# Designing a minibinder against a CarD-like RNAP-interacting domain

The target was a CarD-like/TRCF RNAP-interacting domain-containing protein from Bacillota.

Target sequence: MFQPGDFVVYGSSGVCRVIQVGALEGKSADPTRQYYTLQPVFESERIYTPVDSGVFMRPAMTKEQAQAFIRQIPSIGEDLCTERNPATLRIHYEASLQSHQCEELVRLIKGIRHKCRETEKKGRKMGQVDQRYRKKAEGLLHGELAIALGIPLDQVERYIQENMEEAG

Starting binder: MKEEVRKFVEKFAKAVGLLKKYKVEKTGKNKYYFTYEYESGKKKRIRVDGTEEDFVEVVDAVFEKNIKEVKKRRKQ

Here is the predicted structure of the unmutated complex.
Amino acid sequence: MFQPGDFVVYGSSGVCRVIQVGALEGKSADPTRQYYTLQPVFESERIYTPVDSGVFMRPAMTKEQAQAFIRQIPSIGEDLCTERNPATLRIHYEASLQSHQCEELVRLIKGIRHKCRETEKKGRKMGQVDQRYRKKAEGLLHGELAIALGIPLDQVERYIQENMEEAG
Amino acid sequence: MKEEVRKFVEKFAKAVGLLKKYKVEKTGKNKYYFTYEYESGKKKRIRVDGTEEDFVEVVDAVFEKNIKEVKKRRKQ
């Protein structure tokens, strides 16, 4: 289904470019076994996966889809989790990441940012689990948006701020 | 990961001249890594999301391709 040059969201690896689709090259390779060769855009490793591996894959958003999504961010709610047990908190955050949907990433990020503000009011530091998952969620979201919008990764946050609060 | 598979992959690494540094890992069900470094210091990392057979086949194909690229550059 996916073609070389396509951008996809692949499992927990985030946005990848499809490098090649097909059987492996070589005399001994099984010609009936098909693989995607994927390059995570922001990682150096190269991924080989059978086309029937069962790992989640979807097309990355188009530019138009990303622009529409960004305008809708203010209307997306928060997933505020106040669980104090680190293991249980990780389970909650992992479930959100396993959705592979940008809307759920935004809910998670908003919830963690809310928790961060409340913690700072009390003069305390945000927990390590919260920090790690905020970073993971932001990386996944900003990576896909950077590719969809055609802008550098480090400009995505500014772009979101400028475009989700359009003057009206 | 079966020891036979690890030894097989390490034989390919030696044959290509990757003795300097390499690492073969299984990090979960159907998740394999092969990290290697050339004499030049250039580093590569391959991830295979598949069975042990998939991993062996991918490594074999990648090594065959690298050998061809080296031979092609030598003729230039």

All structures here were computed, and every change in binding is a prediction rather than a measurement.

## Arg45→Gln + Asp54→Tyr + Val62→Met

The binder's Arg45, on its third strand, formed a salt bridge with the target's Glu45. On its second helix, Asp54 paired with target Arg33 and hydrogen-bonded to Tyr35, while Val62 rested against target Tyr48.

Replacing all three was predicted to be harmful. Tyr54 lay against Arg33, Tyr35 and Pro50, but both salt bridges were gone and Met62 found no lasting partner. Binder Glu53 took up the pairing with Arg33, apparently without making good the losses.

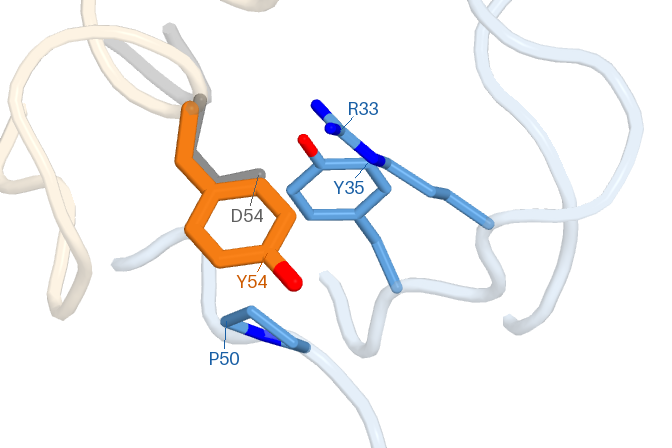
Asp54→Tyr beside target Arg33, Tyr35 and Pro50, with the old side chain gray, the new one orange and target residues blue. In every panel, a dashed line is a polar contact in that particular model; the discussion ignores those that don't recur across predictions.

## Val58→Ser + Ala61→Lys + Glu64→Val

Along the same helix, Val58 sat against the target's Leu24 and Tyr48, Ala61 touched Leu24, and Glu64 grazed the loop from Glu25 to Lys27.

This variant was predicted to be severely damaging. Ser58 kept only Tyr48, Lys61 hydrogen-bonded to target Gln20, and Val64 made no stable contact. Stripping nonpolar cover from Leu24 may have been the main cost.

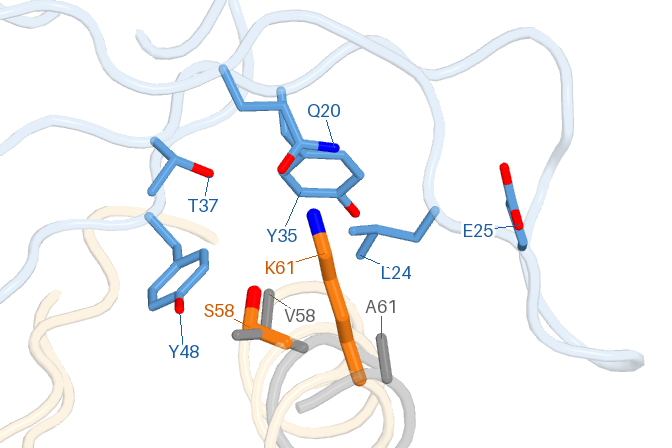
Val58→Ser and Ala61→Lys, with target residues including Gln20, Leu24 and Tyr48.

## Thr35→Asn + Glu57→Ile + Phe63→Leu

Neither Thr35, on the binder's second strand, nor the helical Phe63 had a steady target contact. Glu57 only brushed the target's Leu24, Ser28 and Ala29.

The combination was predicted to be helpful and became the best design so far. Ile57 settled against Leu24, Ser28 and Tyr35. Binder Val58 now reached Tyr35 too, and Asp60 hydrogen-bonded to the backbone of target Lys27. Isoleucine plausibly suited this greasy patch better than glutamate, though it was never tested apart from Asn35 and Leu63, which stayed off the interface.

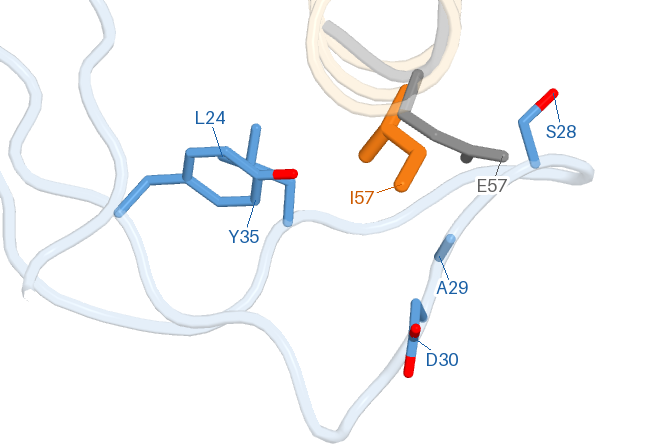
Glu57→Ile among target Leu24, Ser28, Ala29, Asp30 and Tyr35.

## Phe8→Gln + Asp54→Glu + Ala61→Lys

Phe8, in the binder's first helix, skimmed target Ser28. Asp54 held the target's Arg33 and Tyr35, and Ala61 met Leu24.

Together, these substitutions were predicted to be harmful. Gln8 lost touch with the target, but Glu54 preserved the salt bridge and hydrogen bond, and Lys61 paired with target Glu25. However, binder Ile57 and Val58 both came away from Tyr35, so the longer side chains may have disturbed the helix's fit.

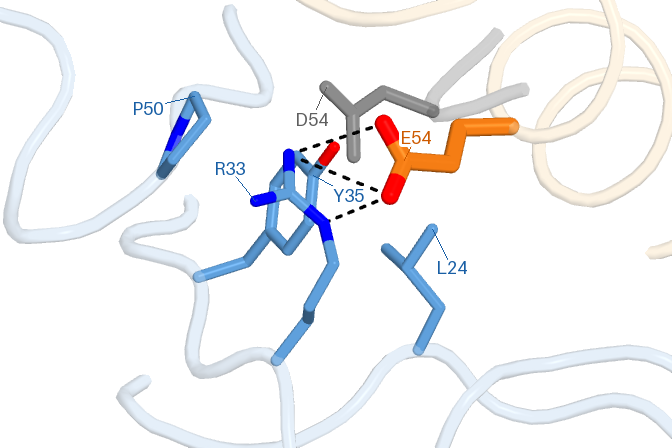
Asp54→Glu with target Leu24, Arg33, Tyr35 and Pro50.

## Phe8→Met + Arg45→Thr + Ala61→Val

This variant altered Phe8 at the fringe of target Ser28, Arg45 in its salt bridge with target Glu45, and Ala61 beside target Leu24.

The changes were predicted to be harmless but brought no advance, so they were not kept. Thr45 gave up the salt bridge while retaining the backbone hydrogen bond to target Arg46, suggesting that this charge pair was dispensable. Val61 touched Leu24 and Glu25, Met8 had no steady contact, and binder Ile57 traded its earlier partners for Ala29.

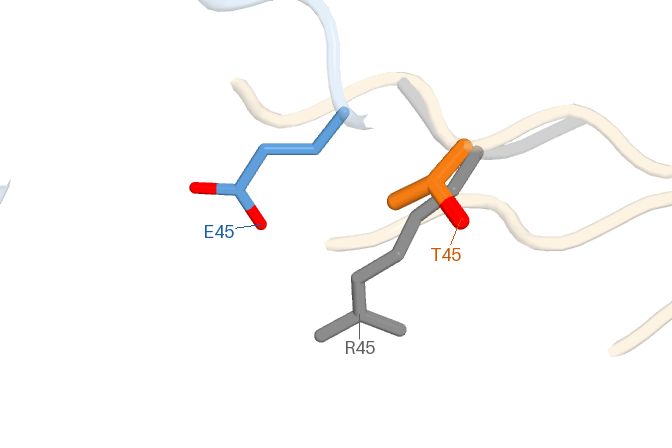
Arg45→Thr next to target Glu45.

## Lys44→Ala

Lys44 lay on the binder's third strand, with no lasting contact to the target.

Its replacement was predicted to be highly damaging. Ala44 made no contact either, yet the binder shifted on the target and its Asp60 lost the hydrogen bond to Ser28. The contacts at position 44 do not explain this.

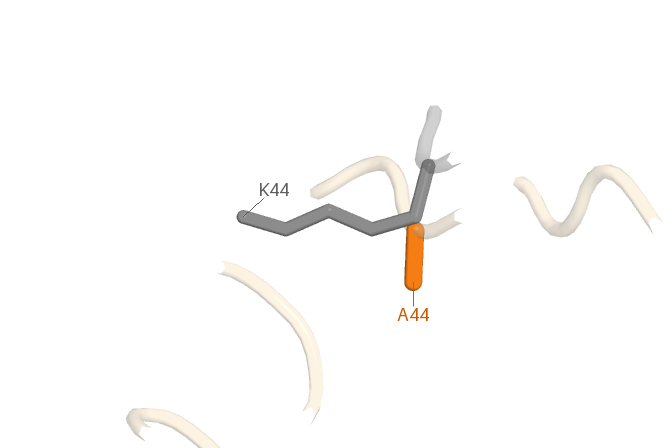
Lys44→Ala, with the old binder laid onto the new pose and no target residue near enough to draw.

## Ala13→Gln

Ala13, in the binder's first helix, also had no steady partner on the target.

Glutamine here was predicted to be advantageous, and this variant became the best design so far. Gln13 stayed off the interface, while binder Ile57 gained contact with target Ala29 and Asp60 lost contact with Gly26. Any benefit was presumably indirect, as these small rearrangements offer no clear cause.

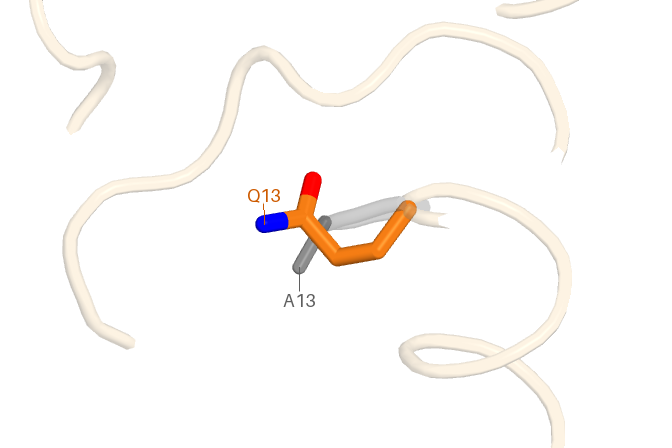
Ala13→Gln, with no target residue close enough to show.

## Val58→Glu

The binder's Val58 now nestled among the target's Leu24, Tyr35 and Tyr48.

A glutamate in its place was predicted to be very harmful. Glu58 hydrogen-bonded to Tyr48 but left Leu24 and Tyr35, and neighboring Ile57 lost Tyr35 as well. That hydrogen bond was probably poor compensation for putting a charge into a hydrophobic cluster.

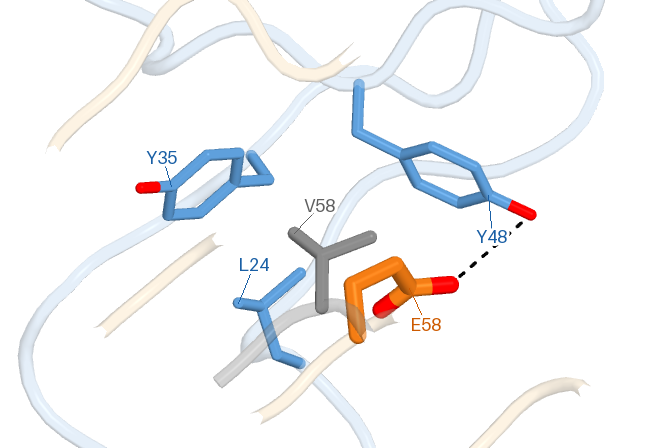
Val58→Glu facing target Leu24, Tyr35 and Tyr48.

## Asp54→Ser

Here the only substitution was at binder Asp54, the partner of target Arg33 and Tyr35.

Serine was predicted to be damaging. Short and uncharged, it hardly reached Arg33, Tyr35 or Pro50, and binder Ile57 slipped off Leu24 and Tyr35. Since the glutamate variant had also fallen behind, aspartate's length may have mattered along with its charge.

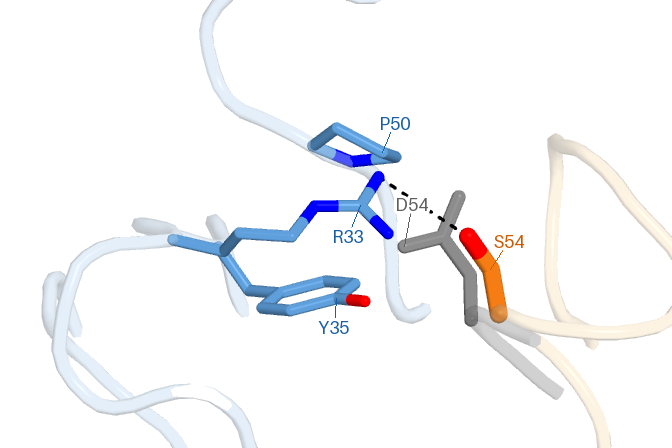
Asp54→Ser near target Arg33, Tyr35 and Pro50.

## Phe8→Tyr + Asp49→Phe + Ala61→Arg

Asp49, on the binder's third strand, hydrogen-bonded to target Tyr10 and, through its backbone, to Tyr48. Phe8 lay at the edge of target Ser28, and Ala61 against Leu24.

The trio was predicted to be harmful. Phe49 spread across the target's Tyr10, Ile47, Thr49 and Val55, and Arg61 bonded to the Glu25 backbone, while Tyr8 had no steady contact. Against those gains, the Tyr10 hydrogen bond vanished, Ile57 left Tyr35 and Val58 left Leu24. The new contacts seem to have been worth less than the old ones.

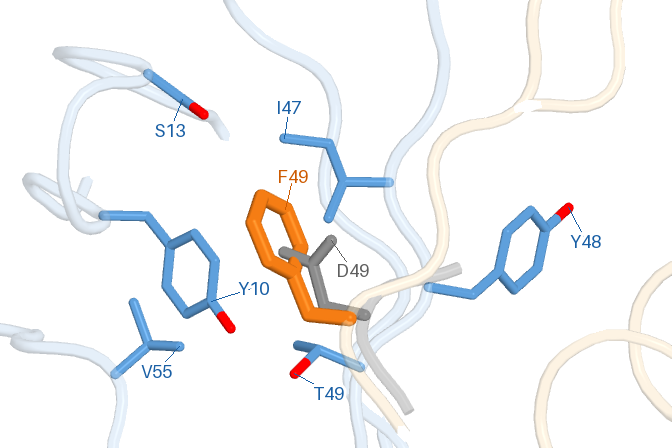
Asp49→Phe with target residues including Tyr10, Ile47, Thr49 and Val55.

## Val58→Tyr

This substitution put an aromatic ring where binder Val58 met the target's Leu24, Tyr35 and Tyr48.

The effect was predicted to be strongly damaging. Tyr58 still touched Leu24 and Tyr48, but both it and Ile57 lost Tyr35, and binder Asp60 released the Lys27 backbone. Taken with the serine and glutamate variants, this suggested a site that needed something both nonpolar and compact.

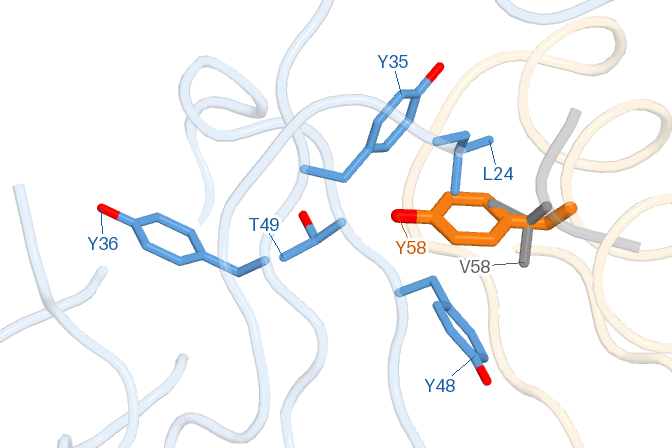
Val58→Tyr amid target residues including Leu24, Tyr35 and Tyr48.

## Arg47→Ile + Gly50→Phe + Asp60→Trp

The binder's Arg47 formed a salt bridge with target Glu45, a hydrogen bond to Ser13, and backbone bonds to Arg46 and Tyr48. Gly50, in a loop, lightly touched target Pro50, and Asp60 hydrogen-bonded to the target's Lys27 and Ser28.

This set was predicted to be extremely harmful. The binder could no longer be placed reliably, so no new contacts could be read. Lost polar anchors or crowding by the large rings could each have been responsible.

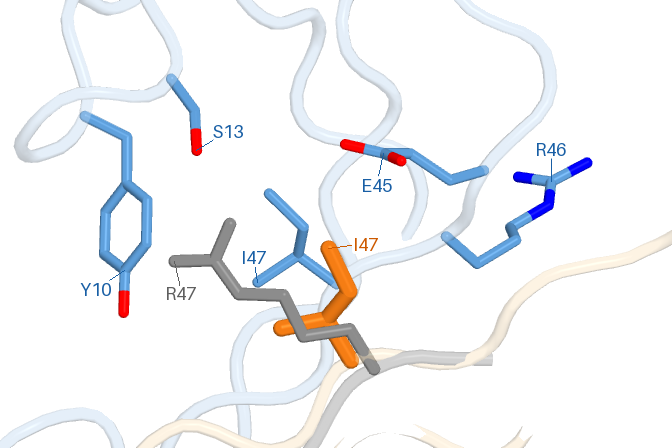
Arg47→Ile with target Tyr10, Ser13, Glu45, Arg46 and Ile47.

## Val48→Thr

Val48, on the binder's third strand, made only glancing contact with target Tyr48.

Threonine was predicted to be tolerated, and the best design so far stood. Thr48 touched Tyr48 just as lightly, although binder Val58 lost Tyr35. With a similar branched shape and little to do at the interface, threonine was probably an easy substitute.

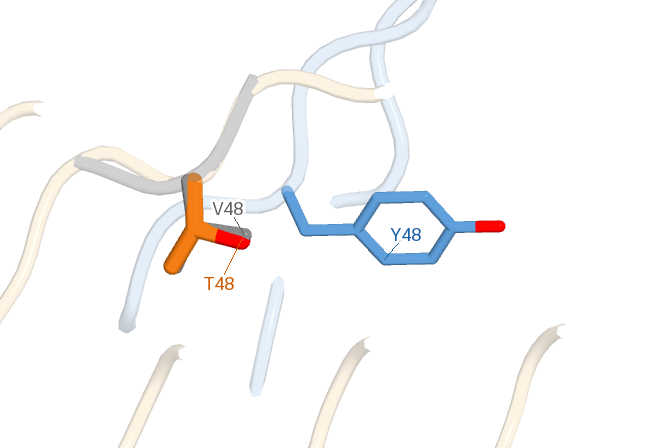
Val48→Thr beside target Tyr48.

## Ile57→Thr + Ala61→Tyr + Lys65→Tyr

On the binder's second helix, Ile57 covered the target's Leu24, Ser28, Ala29 and Tyr35. Ala61 touched Leu24, and Lys65 just reached target Gln20.

These substitutions were predicted to be harmless, without improving matters, and were not carried forward. Thr57 kept Leu24 and Ala29 and hydrogen-bonded to the Ser28 backbone. Tyr61 lay across Leu24, Glu25 and Tyr48, while Tyr65 found no stable partner. The added contacts may have offset the loss of Tyr35 by positions 57 and 58.

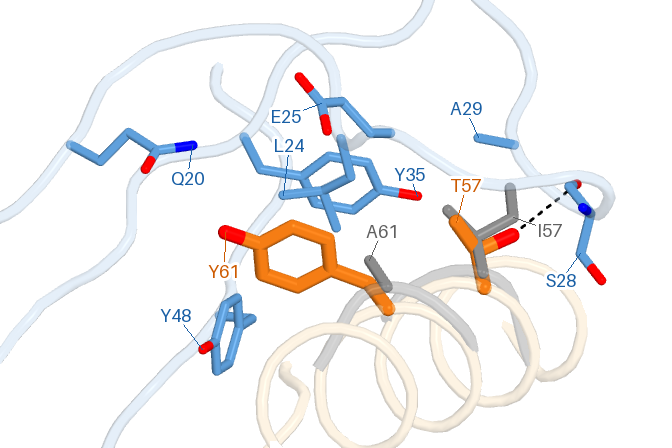
Ile57→Thr and Ala61→Tyr, with target residues including Leu24, Glu25, Ser28, Ala29 and Tyr48.

## Val62→Ile

The binder's Val62 leaned on target Tyr48.

The slightly larger isoleucine was predicted to be tolerated, leaving the best design so far in place. Ile62 kept the Tyr48 contact, and binder Asp49 added a hydrogen bond to target Thr49. Either branched side chain apparently served.

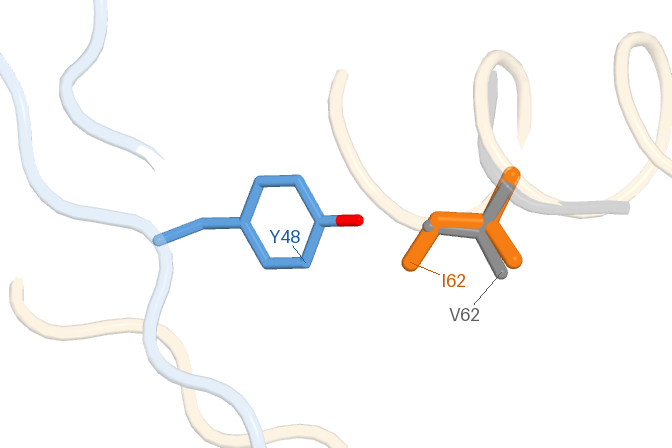
Val62→Ile against target Tyr48.

## The best design overall

The best design carried Ala13→Gln + Thr35→Asn + Glu57→Ile + Phe63→Leu. It was predicted to bind far better than the starting binder, with a confidently modelled interface.

Final binder: MKEEVRKFVEKFQKAVGLLKKYKVEKTGKNKYYFNYEYESGKKKRIRVDGTEEDFVIVVDAVLEKNIKEVKKRRKQ

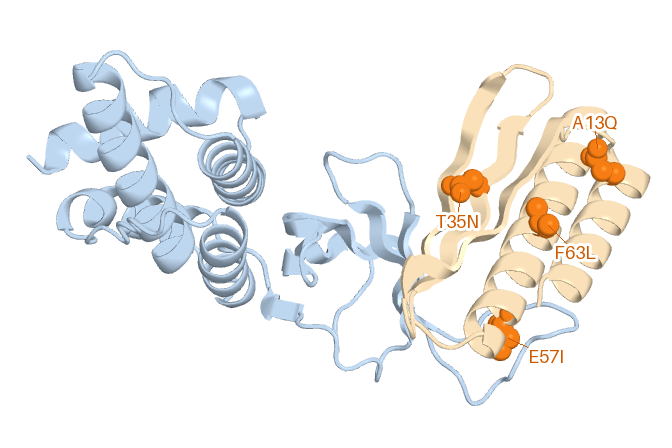
The final complex, with the target pale blue, the binder pale orange and the side chains changed from the start as orange spheres.

## What this target wants

The predictions favor a binder whose strand pairs with the target's Arg46 and Tyr48 through backbone hydrogen bonds at positions 45, 47 and 49, while a helix covers Leu24, Tyr35 and Tyr48.

On that helix, the clearest preferences are compact, nonpolar valine at 58 and aspartate at 54, facing target Arg33 and Tyr35. Position 57 suits isoleucine, or threonine in at least one combination, and 62 accepts valine or isoleucine. Position 61 allows alanine, valine or tyrosine, whereas every variant with lysine or arginine there fell behind.

Binder Arg47, Asp49 and Asp60 supply polar anchors that look worth keeping, though none was changed alone. Away from direct contact, the predictions also favor Gln13 and Lys44.

They argue against charge or bulk at 58, against shortening and neutralizing 54, and against chasing new contacts that loosen the helix's hold on target Leu24 and Tyr35.